Researcher: The binder covers a surface of helices, strands and loops on the small FeS subunit of a bacterial nicotinate dehydrogenase, extending to its C-terminal tail. The binder is a nanobody, with residues numbered sequentially along each chain.

The target is: MGQVVRLAVNGEYHELSVLCDETLLETLRDRLGLTSVRETCGIGICGACTVLVDGRPVSSCLLLTSLADDAQVTTLEGLVGPNGALHPVQEAFLAQQAFQCSYCTPGMILSVVALLTENPTPTPEEAAAYLAGNLCRCGSYLRILAAVEDAARRLQQTGKPSR

The starting design is: QVQLQQSGGGLVQAGGSLRLSCAASGRTDYIHGMGWFRQAPGKEREFVGGILLNNDRTTYADSVRGRFTISRDDAKATVYLQMNSLKPEDTAVYYCATTYIPVAPVRERQASIWGQGTQVTVSS

A model of the two together, with the target as the first chain:
């Protein structure tokens, strides 16, 4: 028996009837055609399926779509600006050559976006700890950390007003 | 990189109107949405309303629905908050904020770039 859920994916609302066992990964890839969302391990240890749910990194292979009602979901496809511009984190990954294969990169980029939203100037140790759930078998972590630093410079964020 | 400059605000009698402006400058080519927030003295900051910049879809908090309207001017990279039928409880510092994530509405946790704030005072 399907359940109706409403998702905002990359800023667009979708109303979907989903089975109780349908994962967010399946919904994003199979129903919405968002193929940047990758499945490797299926058990949440590699981070290839990472998307942002309400701005936080989430393993989409572990979250049932029926439990994501009213969520705001961001995939790599959604980072492109209104006029086609690359996101500053994507620019930093390109500039630092922080990728060697395309499989881990989408999840890693999204995790860095979330990191820099929460902590605009992370230390290398803070960045490494935050990204620990995104495995990169290519051994590119030094370049990824350089890309975090580069992206932080590109964003130059204004701090949130005090409470 | 991206800066938000607010203008408008001030003192108005209950039932009156004000229009707040939020002008974006710098690398505006990859922001997706704009949100308005307010904080009354001694209270937590609350969401007022937001707009998604690619299709002008707007969302409003229940407390302001029907009285406040968000619009924008593409040519000036500026978003407006038109506040009508103002009440004393609308008195607060108003902030605009944006994010590099395509969300609707922009929520406080997701906002990474903030304007400087504008005082709105509604007298009875």
């Amino acid at each position: 028996m399907g359940q109706v859920v409403r998702l905002a994916v990359n800023g667009e609302y979708h109303e979907l009837s989903v089975l109780c066992d349908e994962t967010l990964l399946e919904t994003l890839r199979d129903r919405l055609g968002l193929t940047s969302v990758r499945e490797t391990c299926g058990i949440g240890i590699c981070g290839a399926c990472t998307v942002l749910v309400d701005g936080r990194p989430v393993s989409s292979c572990l979250l049932l779509t029926s439990l994501a009602d009213d969520a705001q979901v961001t995939t790599l496809e959604g980072l492109v600006g209104p006029n086609g511009a690359l996101h500053p984190v994507q620019e930093a990954f390109l500039a630092q050559q922080a990728f060697q294969c395309s499989y881990c990169t989408p999840g890693m980029i999204l995790s860095v976006v979330a990191l820099l939203t929460e902590n605009p100037t992370p230390t290398p140790e803070e960045a490494a700890a935050y990204l620990a759930g995104n495995l990169c078998r290519c051994g590119s972590y030094l370049r990824i950390l350089a890309a975090v630093e580069d992206a932080a410079r590109r964003l130059q964020q204004t701090g949130k007003p005090s409470r | 990189q991206v800066q938000l400059q607010q203008s408008g605000g001030g003192l108005v009698q209950a039932g009156g109107s004000l229009r707040l402006s939020c002008a974006a400058s710098g690398r505006t080519d990859y922001i997706h949405g704009m949100g308005w927030f307010r904080q009354a003295p001694g209270k937590e900051r609350e969401f007022v309303g937001g707009i998604l910049l690619n299709n002008d879809r707007t969302t409003y908090a229940d407390s302001v629905r029907g009285r406040f309207t968000i619009s924008r001017d593409d040519a000036k990279a500026t978003v407006y908050l038109q506040m009508n039928s103002l009440k004393p409880e609308d008195t607060a510092v108003y902030y605009c904020a944006t994010t590099y994530i395509p969300v609707a509405p922009v929520r406080e946790r997701q906002a990474s770039i903030w304007g400087q704030g504008t005082q709105v005072t509604v007298s009875s």

Modeller: All structures and outcomes here are computed, and none is confirmed by experiment. The nanobody's CDR3 lies across target Gln72, Asp54 and His87. CDR1 sits by target Pro88 and Glu91, CDR2 by Gly11 and Tyr13, and the framework meets the tail at Pro161.

Researcher: In the first round, I need a binder at least as good as the start. Does V103H+A104R+S112L clear that bar?

Modeller: No, it is predicted to fall short. In CDR3, Val103 rests against target Gln72, Ala104's backbone hydrogen-bonds to target Tyr13 and Gln72, and Ser112 touches target Gln157. The variant cannot be placed reliably. Three larger side chains may crowd the interface, but their effects are inseparable.

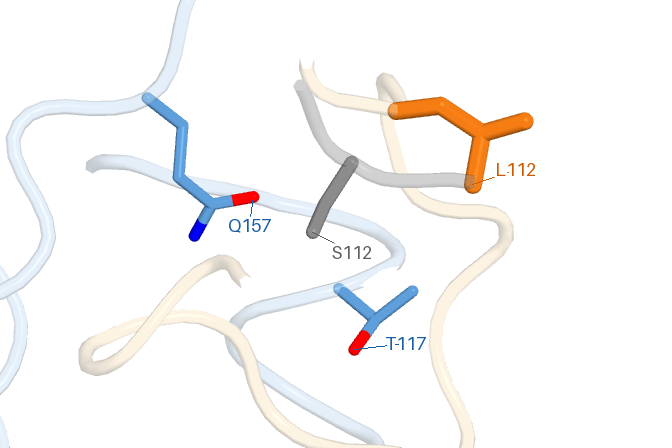
S112L near target Thr117 and Gln157, overlaid on the earlier pose, with the old side chain gray, the new one orange and target residues blue. Only one of the repeated predictions is pictured each time, with dashes for its possible hydrogen bonds; only those that persist from model to model count as bonds in the text.

Researcher: Would Y30F help or hurt the interaction?

Modeller: Neither, really, in the prediction. Tyr30 in CDR1 leans on target Pro88, and phenylalanine touches the whole stretch from Ala85 to Pro88, while binder Arg45 stops packing against target Pro161. The hydroxyl seems dispensable. The start remains the running best.

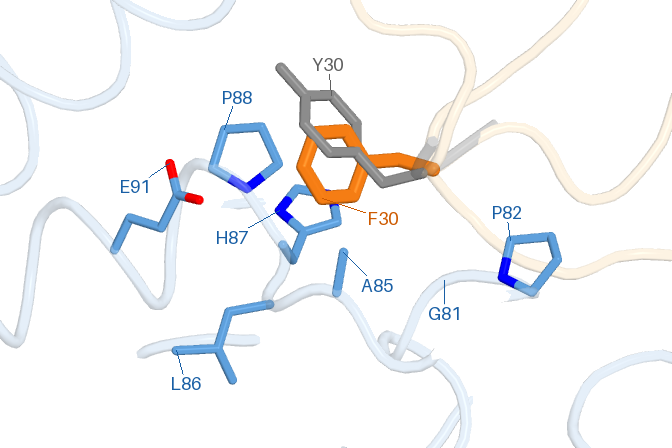
Y30F beside target Ala85, Leu86, His87 and Pro88.

Researcher: Explain what H32S+V103Y+A111E does to binding.

Modeller: It is expected to impair binding. His32 in CDR1 lies against target Gly81 and Pro82, Val103 meets target Gln72, and Ala111 in CDR3 grazes target Lys160. Glutamate could in principle pair with that lysine, but no dependable arrangement emerges to show it.

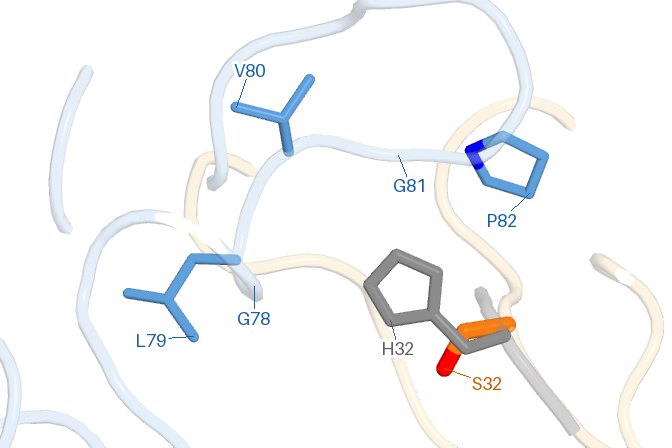
H32S near target Gly81 and Pro82, overlaid on the earlier pose.

Researcher: Predict the direction in which L52G shifts affinity.

Modeller: Neither direction; predicted affinity is about unchanged. Glycine gives up the contact between Leu52 in CDR2 and target Gly11. Binder Arg107's salt bridge to target Asp54 also goes, as does Arg45's packing against target Pro161. These contacts appear to matter little, and the start stays.

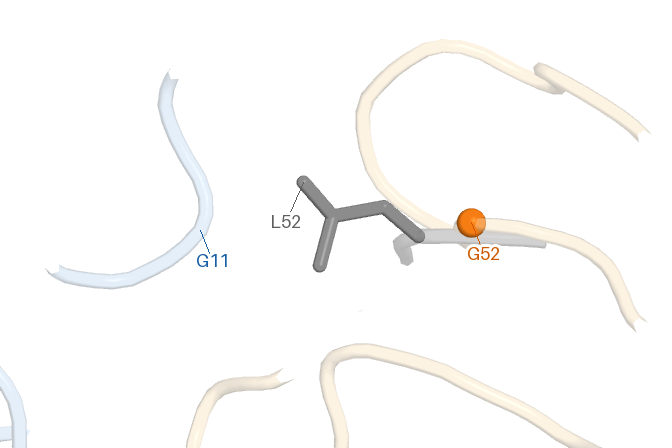
L52G beside target Gly11.

Researcher: Is D29N+R109V+I113L at least as good as the running best?

Modeller: Yes, it is predicted to match it, though it is not adopted. Arg109 in CDR3 hydrogen-bonds to target Asp54's backbone and pairs with Glu118, but also lies against the like-charged Arg56. Valine sheds the attractions and the repulsion, which may offset each other. Binder Asn29 still touches target Ala85, and Leu113 settles against target Gln157.

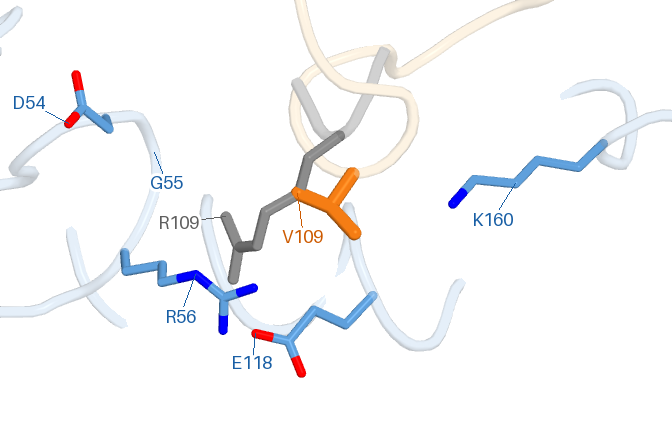
R109V among target Asp54, Arg56, Glu118 and Lys160.

Researcher: Would R107H+E108S+Q110H help or hurt?

Modeller: Hurt, by the prediction. These CDR3 residues form a polar cluster: Arg107 makes a salt bridge with target Asp54, Glu108's backbone bonds to target Lys160, and Gln110 hydrogen-bonds to target Gln72. The variant's placement is uncertain. The shorter or stiffer replacements may fail to reach those partners.

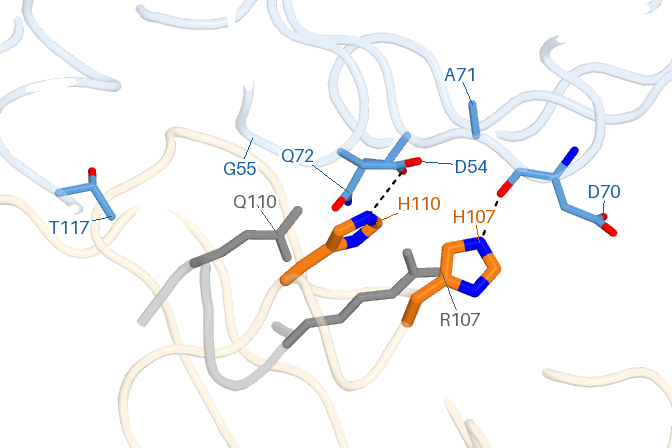
Q110H and R107H near target Asp54 and Gln72.

Researcher: What does R27Y do to binding?

Modeller: It weakens modelled binding. Arg27 in CDR1 forms a salt bridge with target Glu91, which neutral tyrosine cannot reproduce, and the complex becomes uncertain. As the only mutation, it suggests that this charge pair helps anchor the nanobody.

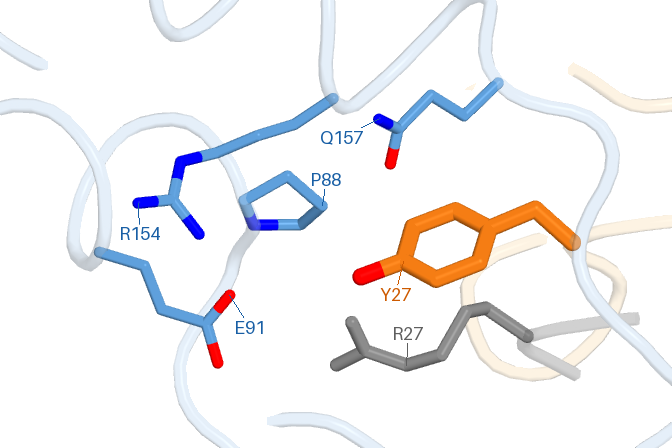
R27Y near target Pro88 and Glu91.

Researcher: Which way does Y100T shift affinity?

Modeller: Upward; predicted affinity rises greatly. Tyr100 in CDR3 rests against target His87 and Leu155. Threonine keeps the His87 contact and hydrogen-bonds to it through both side chain and backbone. Binder Arg27 and His32 gain bonds to the target backbone at Leu86 and Leu79, and Tyr30 reaches target Leu155, although Glu108 loses its backbone bond to target Lys160. The smaller residue probably lets both loops settle closer. This becomes the running best.

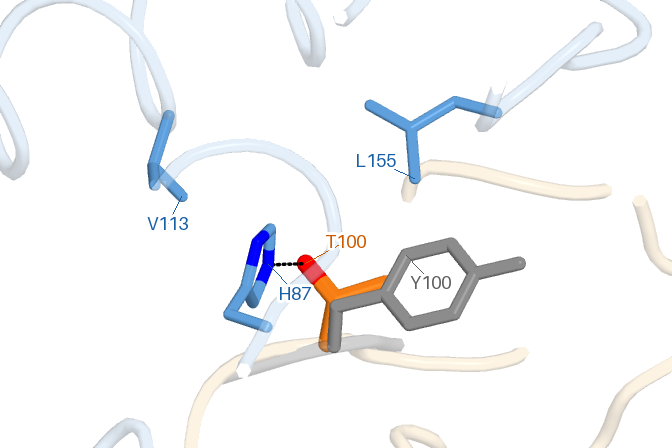
Y100T among target His87, Val113 and Leu155.

Researcher: Does V103I meet that new bar?

Modeller: No, it falls short in the prediction. Isoleucine touches target Gln72 as valine does, and binder Gln110 gains a bond to target Asp54's backbone. However, binder His32, Arg45 and Leu52 lose contacts with target Leu79, Ser162 and Gly11, respectively. In this background, the extra carbon may nudge the whole nanobody.

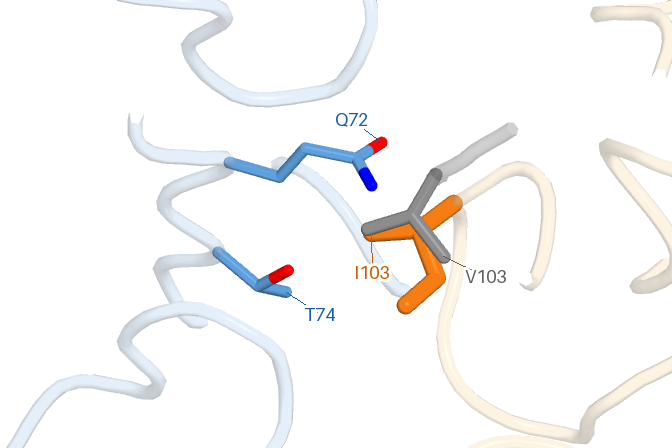
V103I beside target Gln72 and Thr74.

Researcher: Would Y30I+R109Y help or hurt?

Modeller: It is predicted to hurt badly. The pair removes Tyr30's ring from target Pro88 and Leu155 and replaces the arginine beside target Asp54 and Arg56. With no trustworthy structure for the variant, this round cannot separate the two effects.

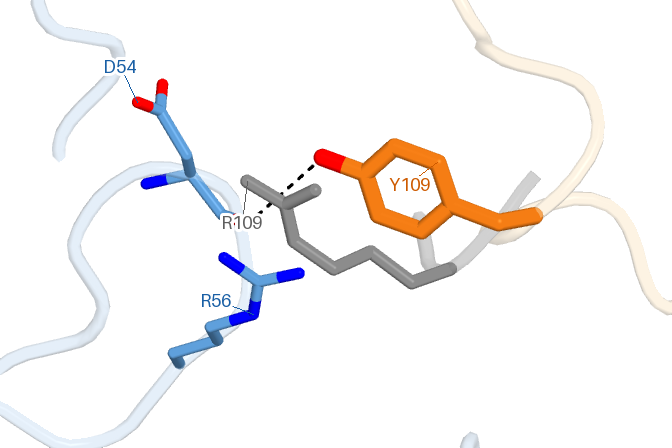
R109Y near target Asp54 and Arg56.

Researcher: Explain the effect of V103I+R109Y on binding.

Modeller: It enhances predicted binding and becomes the running best. Tyr109 keeps the hydrogen bond to target Asp54's backbone and lies against target Arg56 without arginine's repelling charge. Ile103 still meets target Gln72, and binder Gln110 again bonds to Asp54's backbone. Since V103I alone does worse, the tyrosine appears to drive the gain, by itself or in combination. That also casts suspicion on Y30I in the previous round.

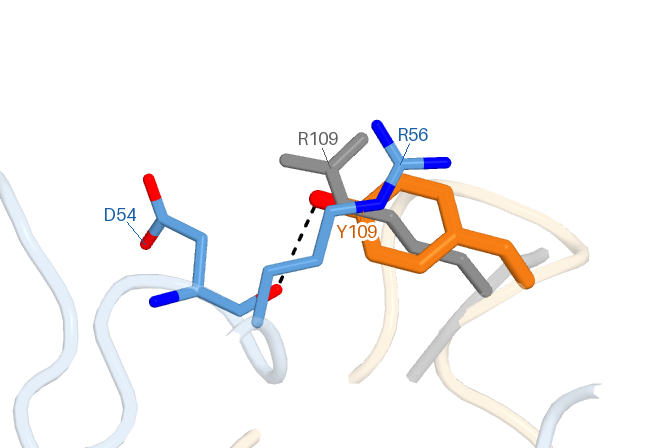
R109Y beside target Asp54 and Arg56.

Researcher: In which direction does N54R move affinity?

Modeller: Downward; expected affinity drops sharply. The binder's Asn54, in CDR2, only brushes target Asn10 and Gly11, yet with arginine the nanobody has no reliable placement. A long, charged side chain may not fit by that turn, though the old contacts do little to explain so large a loss.

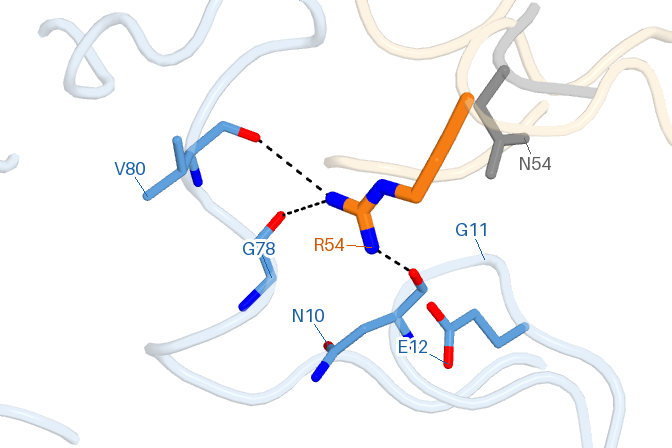
N54R near target Asn10, Gly11 and Glu12.

Researcher: Does R57Y hold up against the running best?

Modeller: Yes, it matches it in the prediction, without replacing it. Arginine and tyrosine at this CDR2 position both lie against target Tyr13. Each offers a flat surface to the ring, so the charge seems unnecessary.

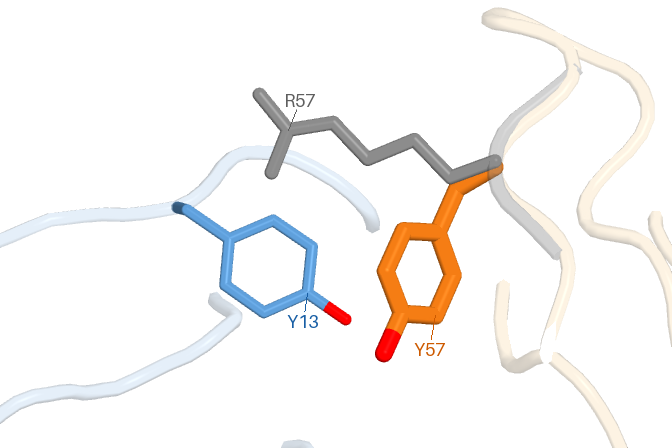
R57Y beside target Tyr13.

Researcher: Would D29E+S112R help or hurt?

Modeller: Hurt, and the predicted loss is large. Asp29 in CDR1 touches target Ala85, while Ser112 now nestles against target Thr117 and hydrogen-bonds to Gln157. The variant's position is unresolved. Arginine may overfill the serine's space, as leucine may in the first round, but neither mutation appears alone.

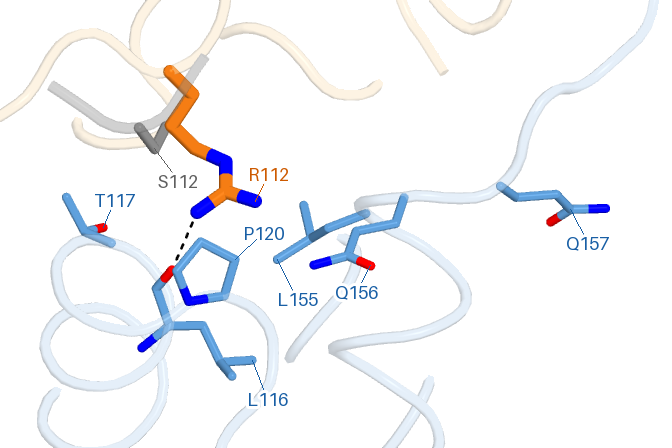
S112R near target Thr117 and Gln157.

Researcher: What does P102H+A104I+I113T do to binding?

Modeller: It strengthens computed binding, and all three CDR3 mutations join the running best. Pro102 touches target Asn10, Thr74 and Gly78, whereas histidine keeps only Asn10. Ile104 preserves the backbone bond to target Gln72, and Thr113 loosens its contact with target Gln157. Binder Tyr109 gains contact with target Glu118. These shifts do not clearly explain the improvement, and no single mutation can be credited.

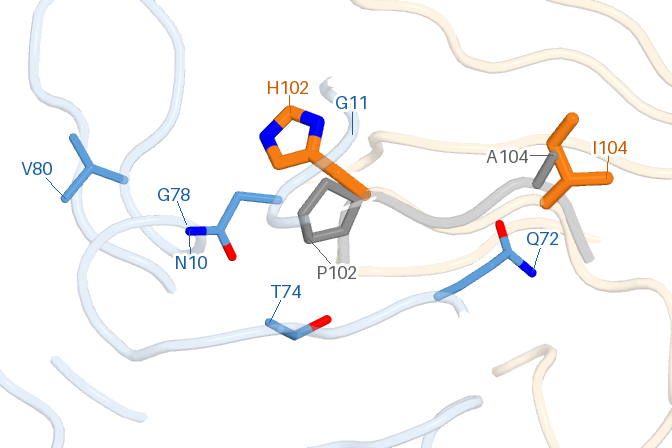
P102H and A104I near target Asn10, Gln72 and Thr74.

Researcher: Predict how I104Y+A111S shifts affinity.

Modeller: Steeply downward, in the model. Ile104 bonds to target Gln72 through its backbone, and Ala111 just skims target Thr117. The variant yields no credible arrangement. A bulky ring might disturb the loop's course, but the serine could also contribute.

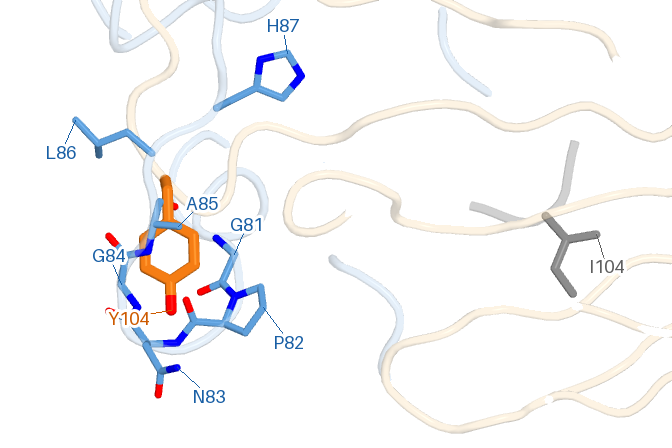
I104Y overlaid on the earlier pose, with target Gly81 through His87 drawn.

Researcher: Does R27S+Y109E clear the bar set by the running best?

Modeller: No, it is predicted to fall far short. Ser27 loses arginine's salt bridge to target Glu91 and its bond to Leu86's backbone. Glu109 gives up tyrosine's contacts with target Asp54, Arg56 and Glu118, perhaps because the two acids repel it. Binder Thr100 also loses its backbone bond to target His87. Either mutation could be responsible.

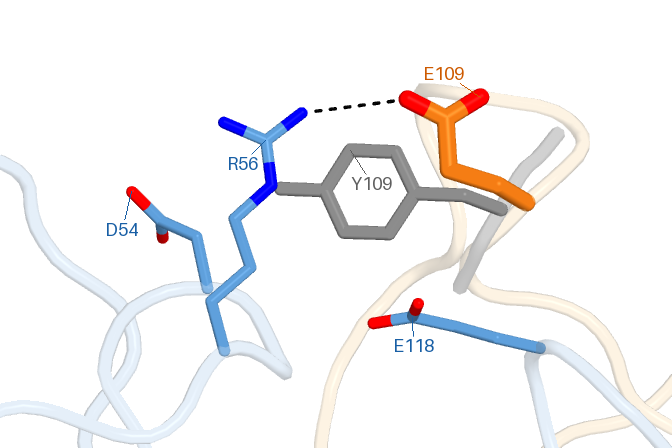
Y109E near target Asp54, Arg56 and Glu118.

Researcher: Which design is best overall?

Modeller: The one carrying Y100T+P102H+V103I+A104I+R109Y+I113T. Its interface is modelled with confidence, and it is predicted to bind far better than the start.

Its sequence is: QVQLQQSGGGLVQAGGSLRLSCAASGRTDYIHGMGWFRQAPGKEREFVGGILLNNDRTTYADSVRGRFTISRDDAKATVYLQMNSLKPEDTAVYYCATTTIHIIPVREYQASTWGQGTQVTVSS

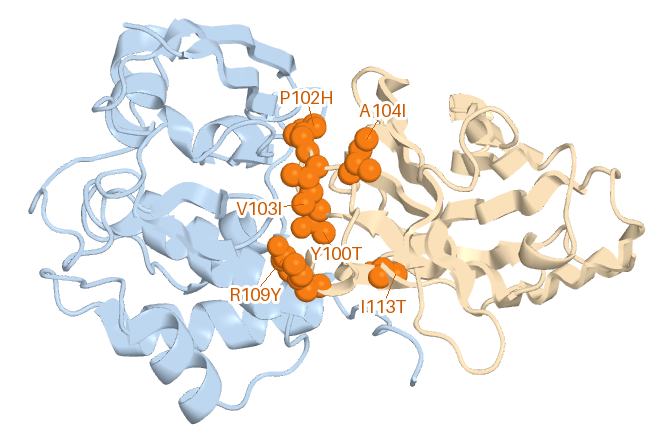
The whole final complex, with the target pale blue, the binder pale orange and side chains that differ from the start as orange spheres.

Researcher: What does this target want from a binder?

Modeller: The predictions most clearly favor a small hydrogen-bonding threonine at binder position 100, facing target His87, and arginine at 27, paired with target Glu91. They also favor an aromatic ring at 30 against target Pro88, and tyrosine at 109 across target Asp54, Arg56 and Glu118, at least alongside Ile103. Aliphatic residues at binder 103 and 104 suit the stretch by target Gln72, while framework Arg45, Tyr95 and Trp114 hold the target's tail. Binder positions 52 and 57 look tolerant.

The predictions argue against replacing Arg27 or putting arginine at binder position 54. More tentatively, because these mutations come in groups, they disfavor bulk at 112, large polar or aromatic residues at 103 and 104, an acid at 109, and replacing Arg107, Glu108 and Gln110 together.